A phenylalanine on the last strand of small archaeal modifier protein 3, a ubiquitin-like protein from Methanosarcinales, offered a binder an aromatic surface to rest against. The same site included further nonpolar side chains, a charged helix and a tail ending in two glycines.

The target sequence was: MATVTVKLFANLREQAGKAKIEADGHDLKEVLNWLIEKHDGLEELIFDSKGLHPFIHVMVNGISVKDKDGLETILNDGDEIALFPPVSGG

The starting design, a 91-residue minibinder, was: SKMALIKKFLPKIANVLKKAKAANPGDKQVEDAIKVFKFHSKIALKTGEPSAIKIIIKIMSEMLEDKGEEPIKLLKEIEKDFIKELKELNQ

Modelled complex:
Amino acid sequence: MATVTVKLFANLREQAGKAKIEADGHDLKEVLNWLIEKHDGLEELIFDSKGLHPFIHVMVNGISVKDKDGLETILNDGDEIALFPPVSGG
Amino acid sequence: SKMALIKKFLPKIANVLKKAKAANPGDKQVEDAIKVFKFHSKIALKTGEPSAIKIIIKIMSEMLEDKGEEPIKLLKEIEKDFIKELKELNQ
Repeated sequence: MATVTVKLFANLREQAGKAKIEADGHDLKEVLNWLIEKHDGLEELIFDSKGLHPFIHVMVNGISVKDKDGLETILNDGDEIALFPPVSGG
Repeated sequence: SKMALIKKFLPKIANVLKKAKAANPGDKQVEDAIKVFKFHSKIALKTGEPSAIKIIIKIMSEMLEDKGEEPIKLLKEIEKDFIKELKELNQ
């Protein structure tokens, strides 16, 4: 269980009303599930019916999770997660 | 065309990031902004959707918001030009 900072950008920031949110979780999946539970309107921006929204971009300490273990990426205390919405509009 | 519009405006945004990097050497947030720009640029070029340009500009503005007034000013000018040309394309 790690305490991390989630940075939100563009319409994610607007929907949450905050640029940064502190969260706890063992891995990225837990943090994102906690985030959408606490902040109405974020779920449909981050996830679709099949999982993580296509073209959403998640970085942990400046490294894309596509170059790591995706949603299973293990988190450490003080990690920074940057969450960017899809740019294709869609 | 939609692709021509994307190809015209991505280099303009890239130039703002180049200037921000030169003005803020070694700055981690600026380096991250460049990584984010490259990621979203590839998606914009794959999808061909010009709406991606406006979203990219907003993300870059937020990532550079504390790196001086010039990056924000330049990005706003790029956005204005983009919106004008997008409207002309849709006519």

That phenylalanine, target Phe84, lay against binder Val36 and His40 from helix 2 and Ile59 and Met63 from helix 3. Helix 2 also covered target Phe55, His57 and Met59. Helix 3 reached from Val87 in the target's tail to its Phe9, Ala10, Arg13 and Glu14.

Every gain, loss and tie described here was estimated by computation, as was every structure, and none was measured. Each trial made replacements in the incumbent, meaning the best binder design up to that point, and was judged against it.

Trial 1, p.Ile43Met/p.Ile55Leu, was predicted to stabilize the complex. On helix 2, Ile43 had touched target Phe55 and Val87, whereas methionine kept only Phe55. On helix 3, Leu55 lay against target Val87 just as isoleucine had. Leucine may have fitted better or favored the helix, although the two replacements could not be judged separately. Both were carried forward.

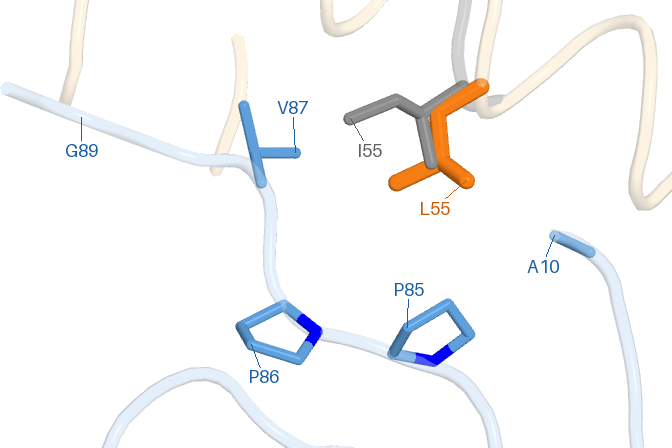
Binder p.Ile55Leu is shown near target Ala10, Pro85 and Val87, with the old side chain gray, the new one orange and target residues blue. Here and below, any dashes link polar atoms that lie close in one sampled model; the text goes by what most predictions agree on, which may be fewer bonds.

In trial 2, p.Phe39Met/p.Glu65Phe, the modelled interaction became weaker. Met39 on helix 2 still met target His57, but without a flat ring to set against the imidazole. In a binder loop, Phe65 gave up glutamate's salt bridge to target Arg13 and found no lasting partner. Either change could have been responsible, and the incumbent stayed.

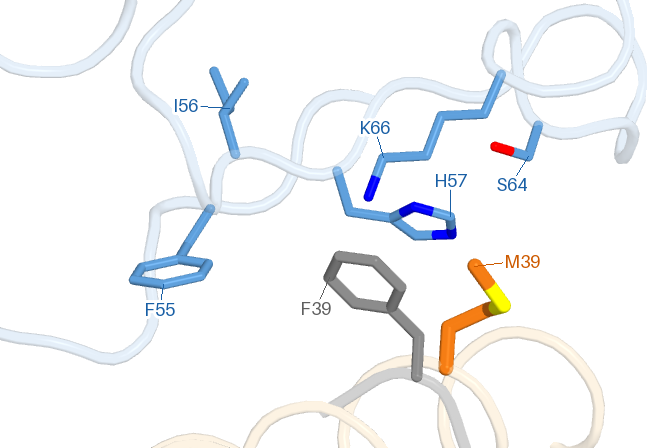
Binder p.Phe39Met is shown beside target Phe55, Ile56 and His57.

Trial 3, p.Ala20Val/p.Ala23Lys, was about level with the incumbent by the score. Both positions lay on helix 1 and made no sustained contact with the target before or after, which probably explained the indifference. Neither replacement was kept.

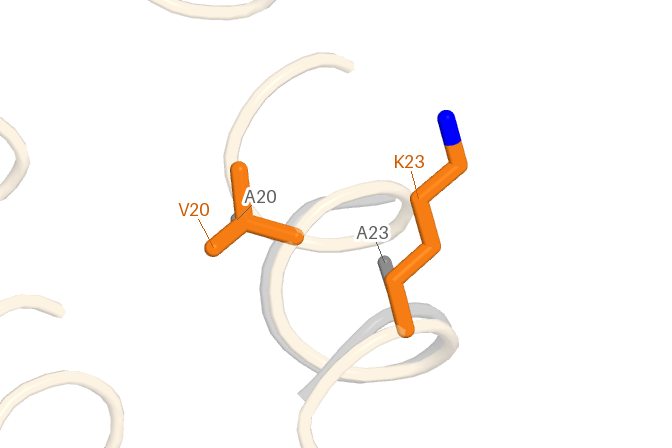
Binder p.Ala20Val/p.Ala23Lys is shown, with no target residue near enough to draw.

The variant in trial 4, p.Gln29Glu/p.His40Gln/p.Glu49Lys, was expected to be a stronger binder and became the incumbent. Loop residue Glu49 had only grazed the target's tail, whereas lysine settled against Gly89 and Gly90 there, perhaps helped by attraction to the terminal carboxylate. On helix 2, position 29 lost a faint contact with target Lys7, and Gln40 only brushed target His57 and Phe84, where histidine had rested on Phe84. Binder Ala52 also loosened from target Val87, and binder Glu65 lost its salt bridge. Lys49 was thus a plausible, though unisolated, source of the gain.

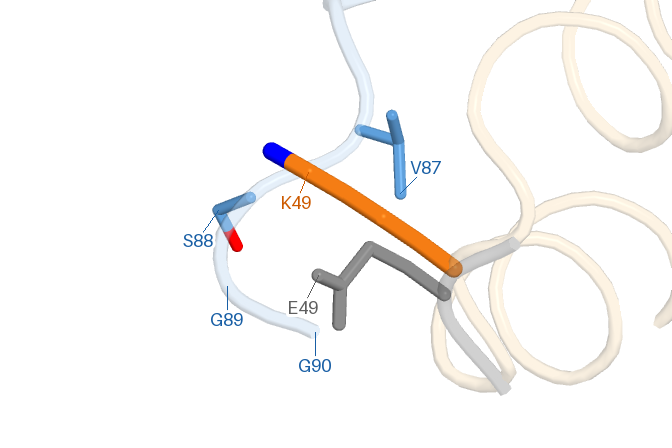
Binder p.Glu49Lys is shown beside target Val87, Ser88, Gly89 and Gly90.

Trial 5, p.Leu55Lys/p.Glu62Asp, was predicted to destabilize the complex greatly. Lys55 still reached target Val87 but brought a charge to a nonpolar contact. Further along helix 3, the shorter Asp62 kept glutamate's hydrogen bond to the target Ala10 backbone and formed a salt bridge with Arg13, yet no longer touched Phe9. Binder Ser51 lost its hydrogen bond to the target Ser88 backbone. Gains elsewhere, including a salt bridge from binder Glu29 to target Lys7, apparently did not compensate.

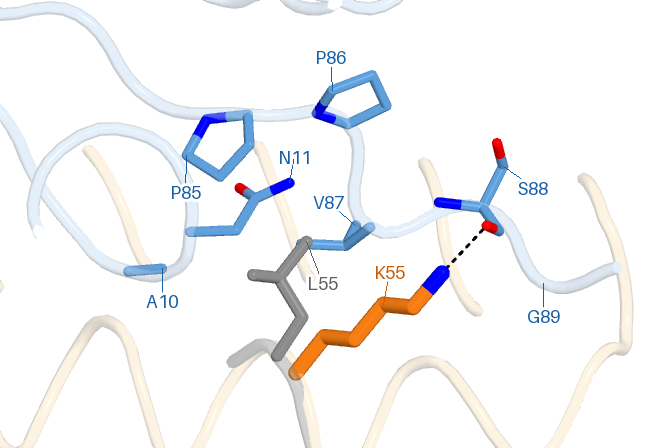
Binder p.Leu55Lys is shown among target Ala10, Asn11, Val87 and Ser88.

Trial 6, p.Ala22Lys/p.Lys49Glu/p.Ala52Ser, was inferior by the score. Returning position 49 to glutamate removed its contacts with target Gly89 and Gly90. Position 22 on helix 1 stayed out of the interface, and position 52 on helix 3 remained marginal to target Val87, so the loss at the tail seemed the likeliest cause.

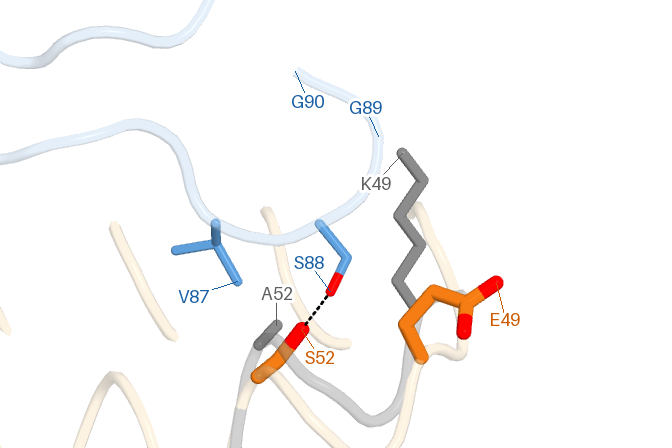
Binder p.Lys49Glu/p.Ala52Ser is shown along the target's tail from Val87 to Gly90.

With p.Lys28Gln/p.Glu62Leu in trial 7, the modelled interaction became much weaker, and the binder could not be placed reliably on the target. Lys28 on helix 2 had merely skimmed target Asn61, while Glu62 had engaged target Phe9, Ala10 and Arg13. A leucine side chain cannot hydrogen-bond to a backbone, which made position 62 the stronger suspect.

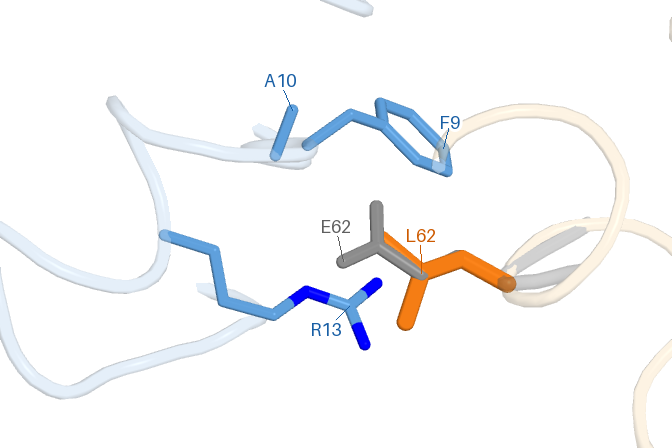
Binder p.Glu62Leu is shown laid onto the incumbent's pose, near target Phe9, Ala10 and Arg13.

Trial 8, p.Met43Val/p.Glu65Asn, was superior by the score, and both replacements entered the incumbent. The compact Val43 preserved methionine's contact with target Phe55. Glu65 had by then been only just within reach of target Arg13, and asparagine made no persistent contact. Elsewhere, binder Asp32 came to rest on target Met59 and binder Ala52 on target Val87, suggesting that the helices sat more snugly.

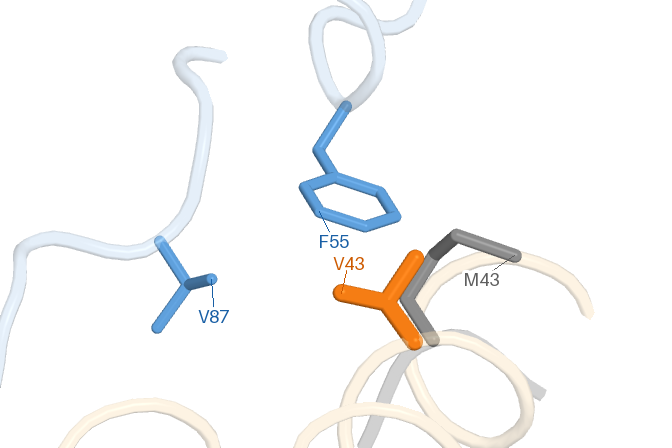
Binder p.Met43Val is shown with target Phe55 and Val87.

The design in trial 9, p.Leu55Phe/p.Glu62Asp, was expected to be a far weaker binder. No dependable arrangement of the complex emerged, so its new contacts were unknown. A rigid ring might have crowded leucine's place beside target Val87, and aspartate might again have fallen short of target Phe9.

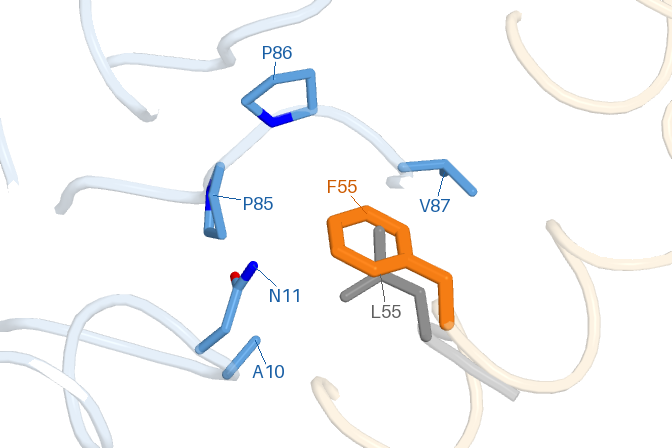
Binder p.Leu55Phe is shown near target Ala10, Pro85, Pro86 and Val87.

Trial 10, p.Phe39Leu/p.Ser51Asn, was far inferior by the score. Leu39 scarcely reached target His57, on which phenylalanine had rested. Asn51 on helix 3 lost serine's hydrogen bond to the target Ser88 backbone, and binder Asp32 left target Met59. Each replacement kept its general chemical class, so shape and reach probably mattered.

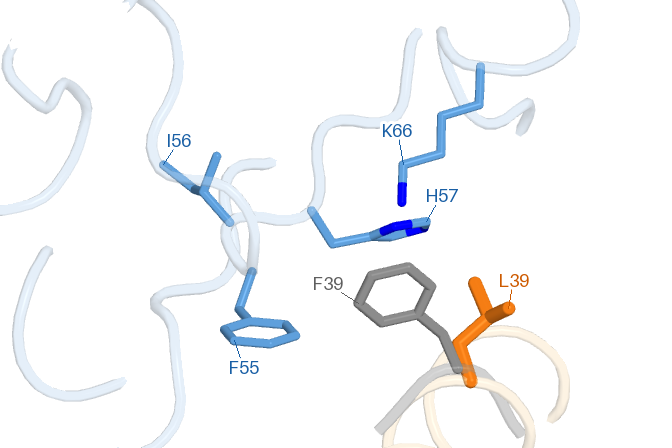
Binder p.Phe39Leu is shown beside target Phe55, His57 and Lys66.

In trial 11, p.Ile59Trp/p.Glu62Gly was predicted to destabilize the complex severely, leaving the binder's position uncertain. Tryptophan may have been too large for isoleucine's place against target Phe84. Glycine removed the side chain that had met target Phe9, Ala10 and Arg13, and could also have loosened helix 3.

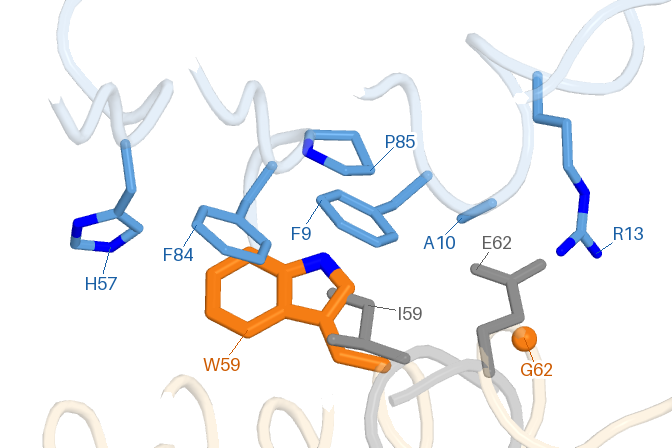
Binder p.Ile59Trp/p.Glu62Gly is shown with target Phe9, Ala10, Arg13 and Phe84.

Trial 12 introduced p.Asp32Ser/p.Lys49Glu/p.Lys58Glu, and the modelled interaction grew far weaker. On helix 3, Glu58 still touched target Ala10, but lysine's salt bridge to target Glu14 gave way to a close pair of negative charges, which presumably repelled each other. Glu49 kept target Gly89 but lost Val87, and Ser32 on helix 2 no longer lay against target Met59.

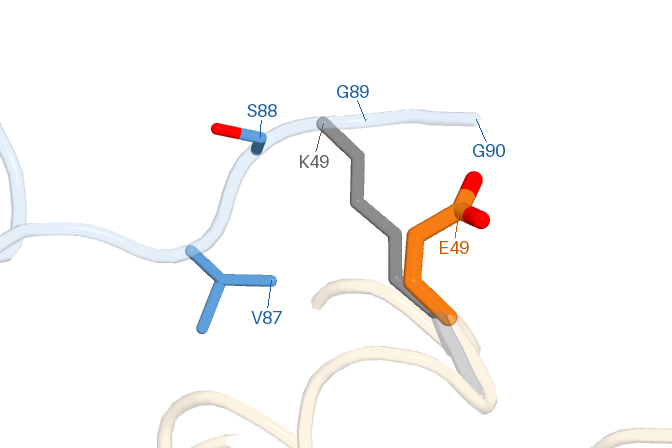
Binder p.Lys49Glu is shown next to target Val87, Ser88, Gly89 and Gly90.

A much weaker binder was expected from trial 13, p.Phe39Trp/p.Val43Ser. Trp39 maintained the contact with target His57, but the small, polar Ser43 hardly met target Phe55. Binder Asp32 parted from target Met59, and binder Lys35 lost its hydrogen bond to the target Gly62 backbone. Extra bulk at one position or lost nonpolar contact at the other may have unsettled helix 2.

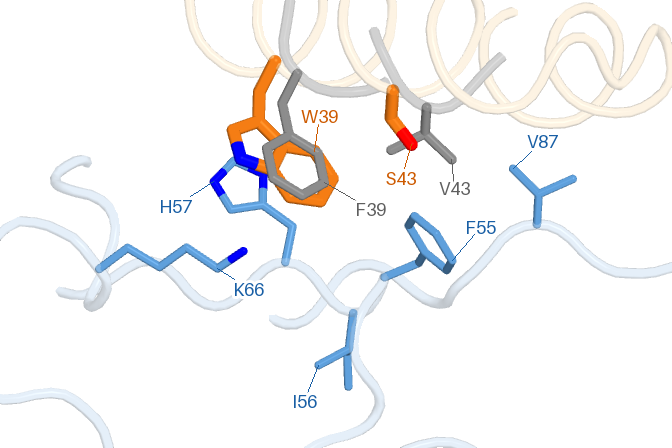
Binder p.Phe39Trp/p.Val43Ser is shown near target Phe55, His57 and Val87.

Trial 14, p.Lys35His/p.Val36Phe/p.Glu62Trp, was greatly inferior by the score and yielded no trustworthy placement. Binder Lys35 and Glu62 had hydrogen-bonded to the target backbone at Gly62 and Ala10, respectively, and binder Val36 had leaned on target Phe84. Rings at all three positions may have obstructed both helices, but the effect could not be apportioned.

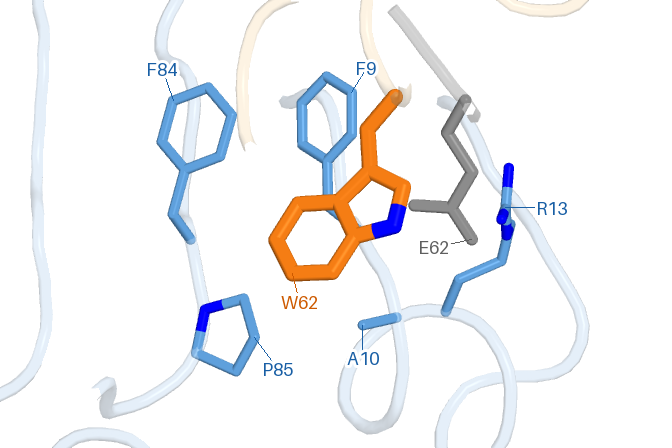
Binder p.Glu62Trp is shown with target Phe9, Ala10, Arg13 and Phe84.

Trial 15, p.Asp32Glu/p.Leu55Thr, was predicted to destabilize the complex by a wide margin. The longer Glu32 stayed on target Met59 and added a salt bridge to Lys7. Thr55, however, lost leucine's contact with target Val87, which also parted from binder Lys49 while gaining binder Val43. Threonine's shorter reach and poorer fit to a helix plausibly outweighed the new ion pair.

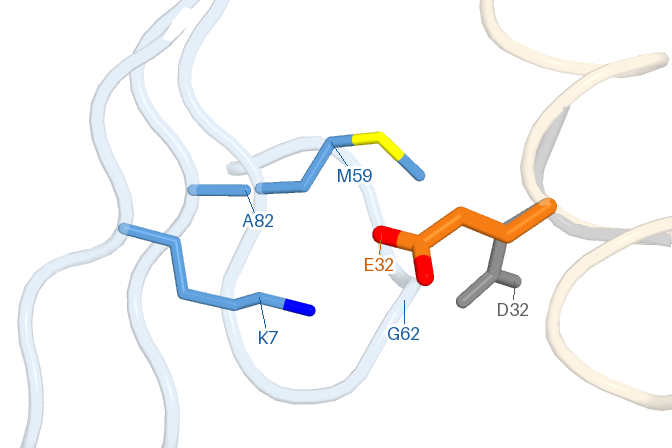
Binder p.Asp32Glu is shown beside target Lys7, Met59 and Gly62.

In trial 16, p.Gln40Thr/p.Leu55Trp, the modelled interaction became far weaker. Thr40 lost glutamine's light contacts, while Trp55 touched target His57 as well as Val87 and hydrogen-bonded to the Pro85 backbone. The binder shifted, separating its Val43 from target Phe55 and breaking the bond from its Lys35 to target Gly62. Binder Asp32 left target Met59 for a salt bridge with Lys7, close to the like charge of target Glu80. The indole seemed to win its contacts at the expense of the wider fit.

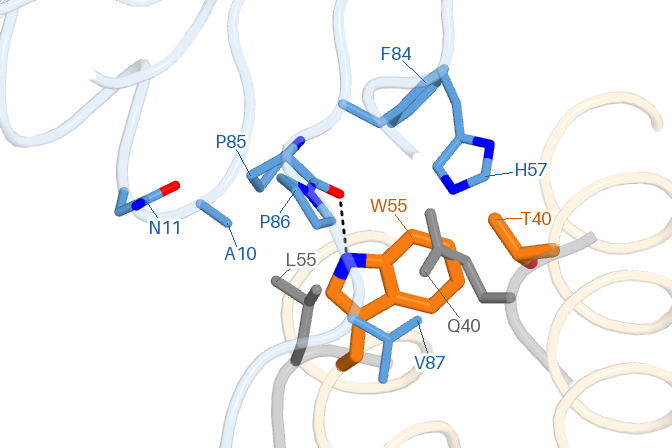
Binder p.Gln40Thr/p.Leu55Trp is shown among target His57, Phe84, Pro85 and Val87.

The variant in trial 17, p.Val43Ile/p.Ala52Ser/p.Asn65Glu, was expected to be a weaker binder. Ile43 held the contact with target Phe55, and Glu65 restored the salt bridge to target Arg13. Yet the more polar Ser52 only grazed target Val87, binder Lys49 let go of the tail, and binder Asp32 left target Met59. That packing appeared to be worth more than the salt bridge.

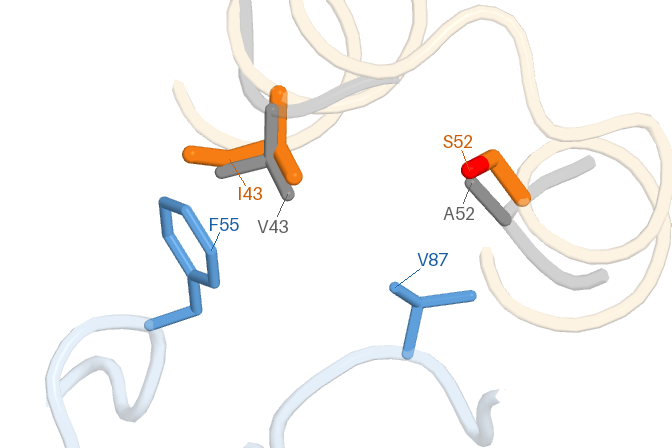
Binder p.Val43Ile/p.Ala52Ser is shown with target Phe55 and Val87.

Trial 18, p.Ala52Phe/p.Ile59Val, was inferior by the score. Phe52 reached target Pro86 in addition to Val87, and the smaller Val59 still met target Phe84. However, binder Lys49 lost its contacts with the tail and binder Ser51 its hydrogen bond, suggesting that the new ring displaced its neighbors' interactions.

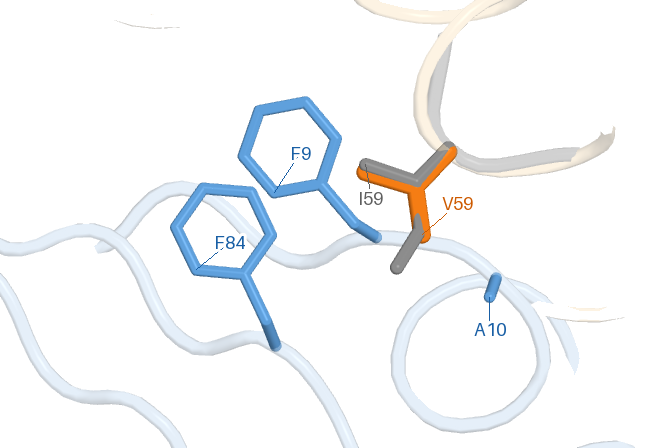
Binder p.Ile59Val is shown near target Phe9, Ala10 and Phe84.

The best design overall was the incumbent from trial 8. It differed from the start by p.Gln29Glu/p.His40Gln/p.Ile43Val/p.Glu49Lys/p.Ile55Leu/p.Glu65Asn and was expected to be a far stronger binder. Its interface was predicted with confidence and included a salt bridge from binder Glu29 to target Lys7.

Its sequence was: SKMALIKKFLPKIANVLKKAKAANPGDKEVEDAIKVFKFQSKVALKTGKPSAIKLIIKIMSEMLNDKGEEPIKLLKEIEKDFIKELKELNQ

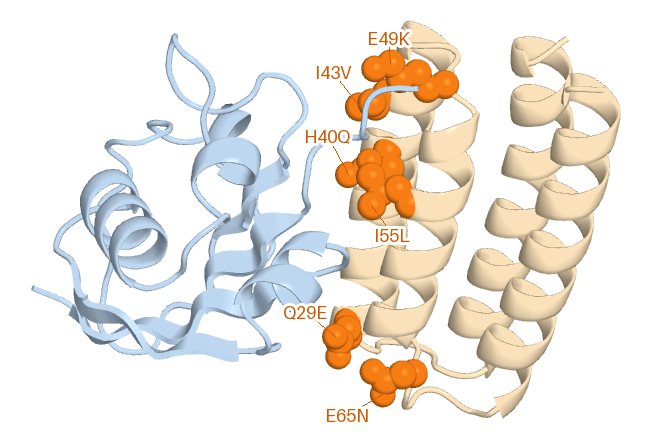
The whole final complex is shown with the target pale blue, the binder pale orange and the side chains that differ from the start as orange spheres.

Although replacements were never tested singly, the predictions favored a binder with a closely fitted nonpolar face. Its Val36, Ile59 and Met63 covered target Phe84, its Phe39 set a ring against target His57, and its Val43 met target Phe55. Along the target's tail, they favored leucine at binder position 55 and alanine at 52 against Val87, serine at 51 for the Ser88 backbone, and lysine at 49 near the terminal glycines. Polar anchors completed the interface: binder Lys35 for the target Gly62 backbone, binder Lys58 for target Glu14, and binder Glu62, long enough to touch target Phe9 while bonding to the Ala10 backbone.

Every variant that replaced binder Glu62 or Leu55 fared far worse. The predictions also disfavored variants with acids at binder positions 49 or 58, serine at 43 or 52, or larger rings in the packed face. An added contact or salt bridge did not improve a design when the hold on the target's tail or the seating of helix 2 was lost with it.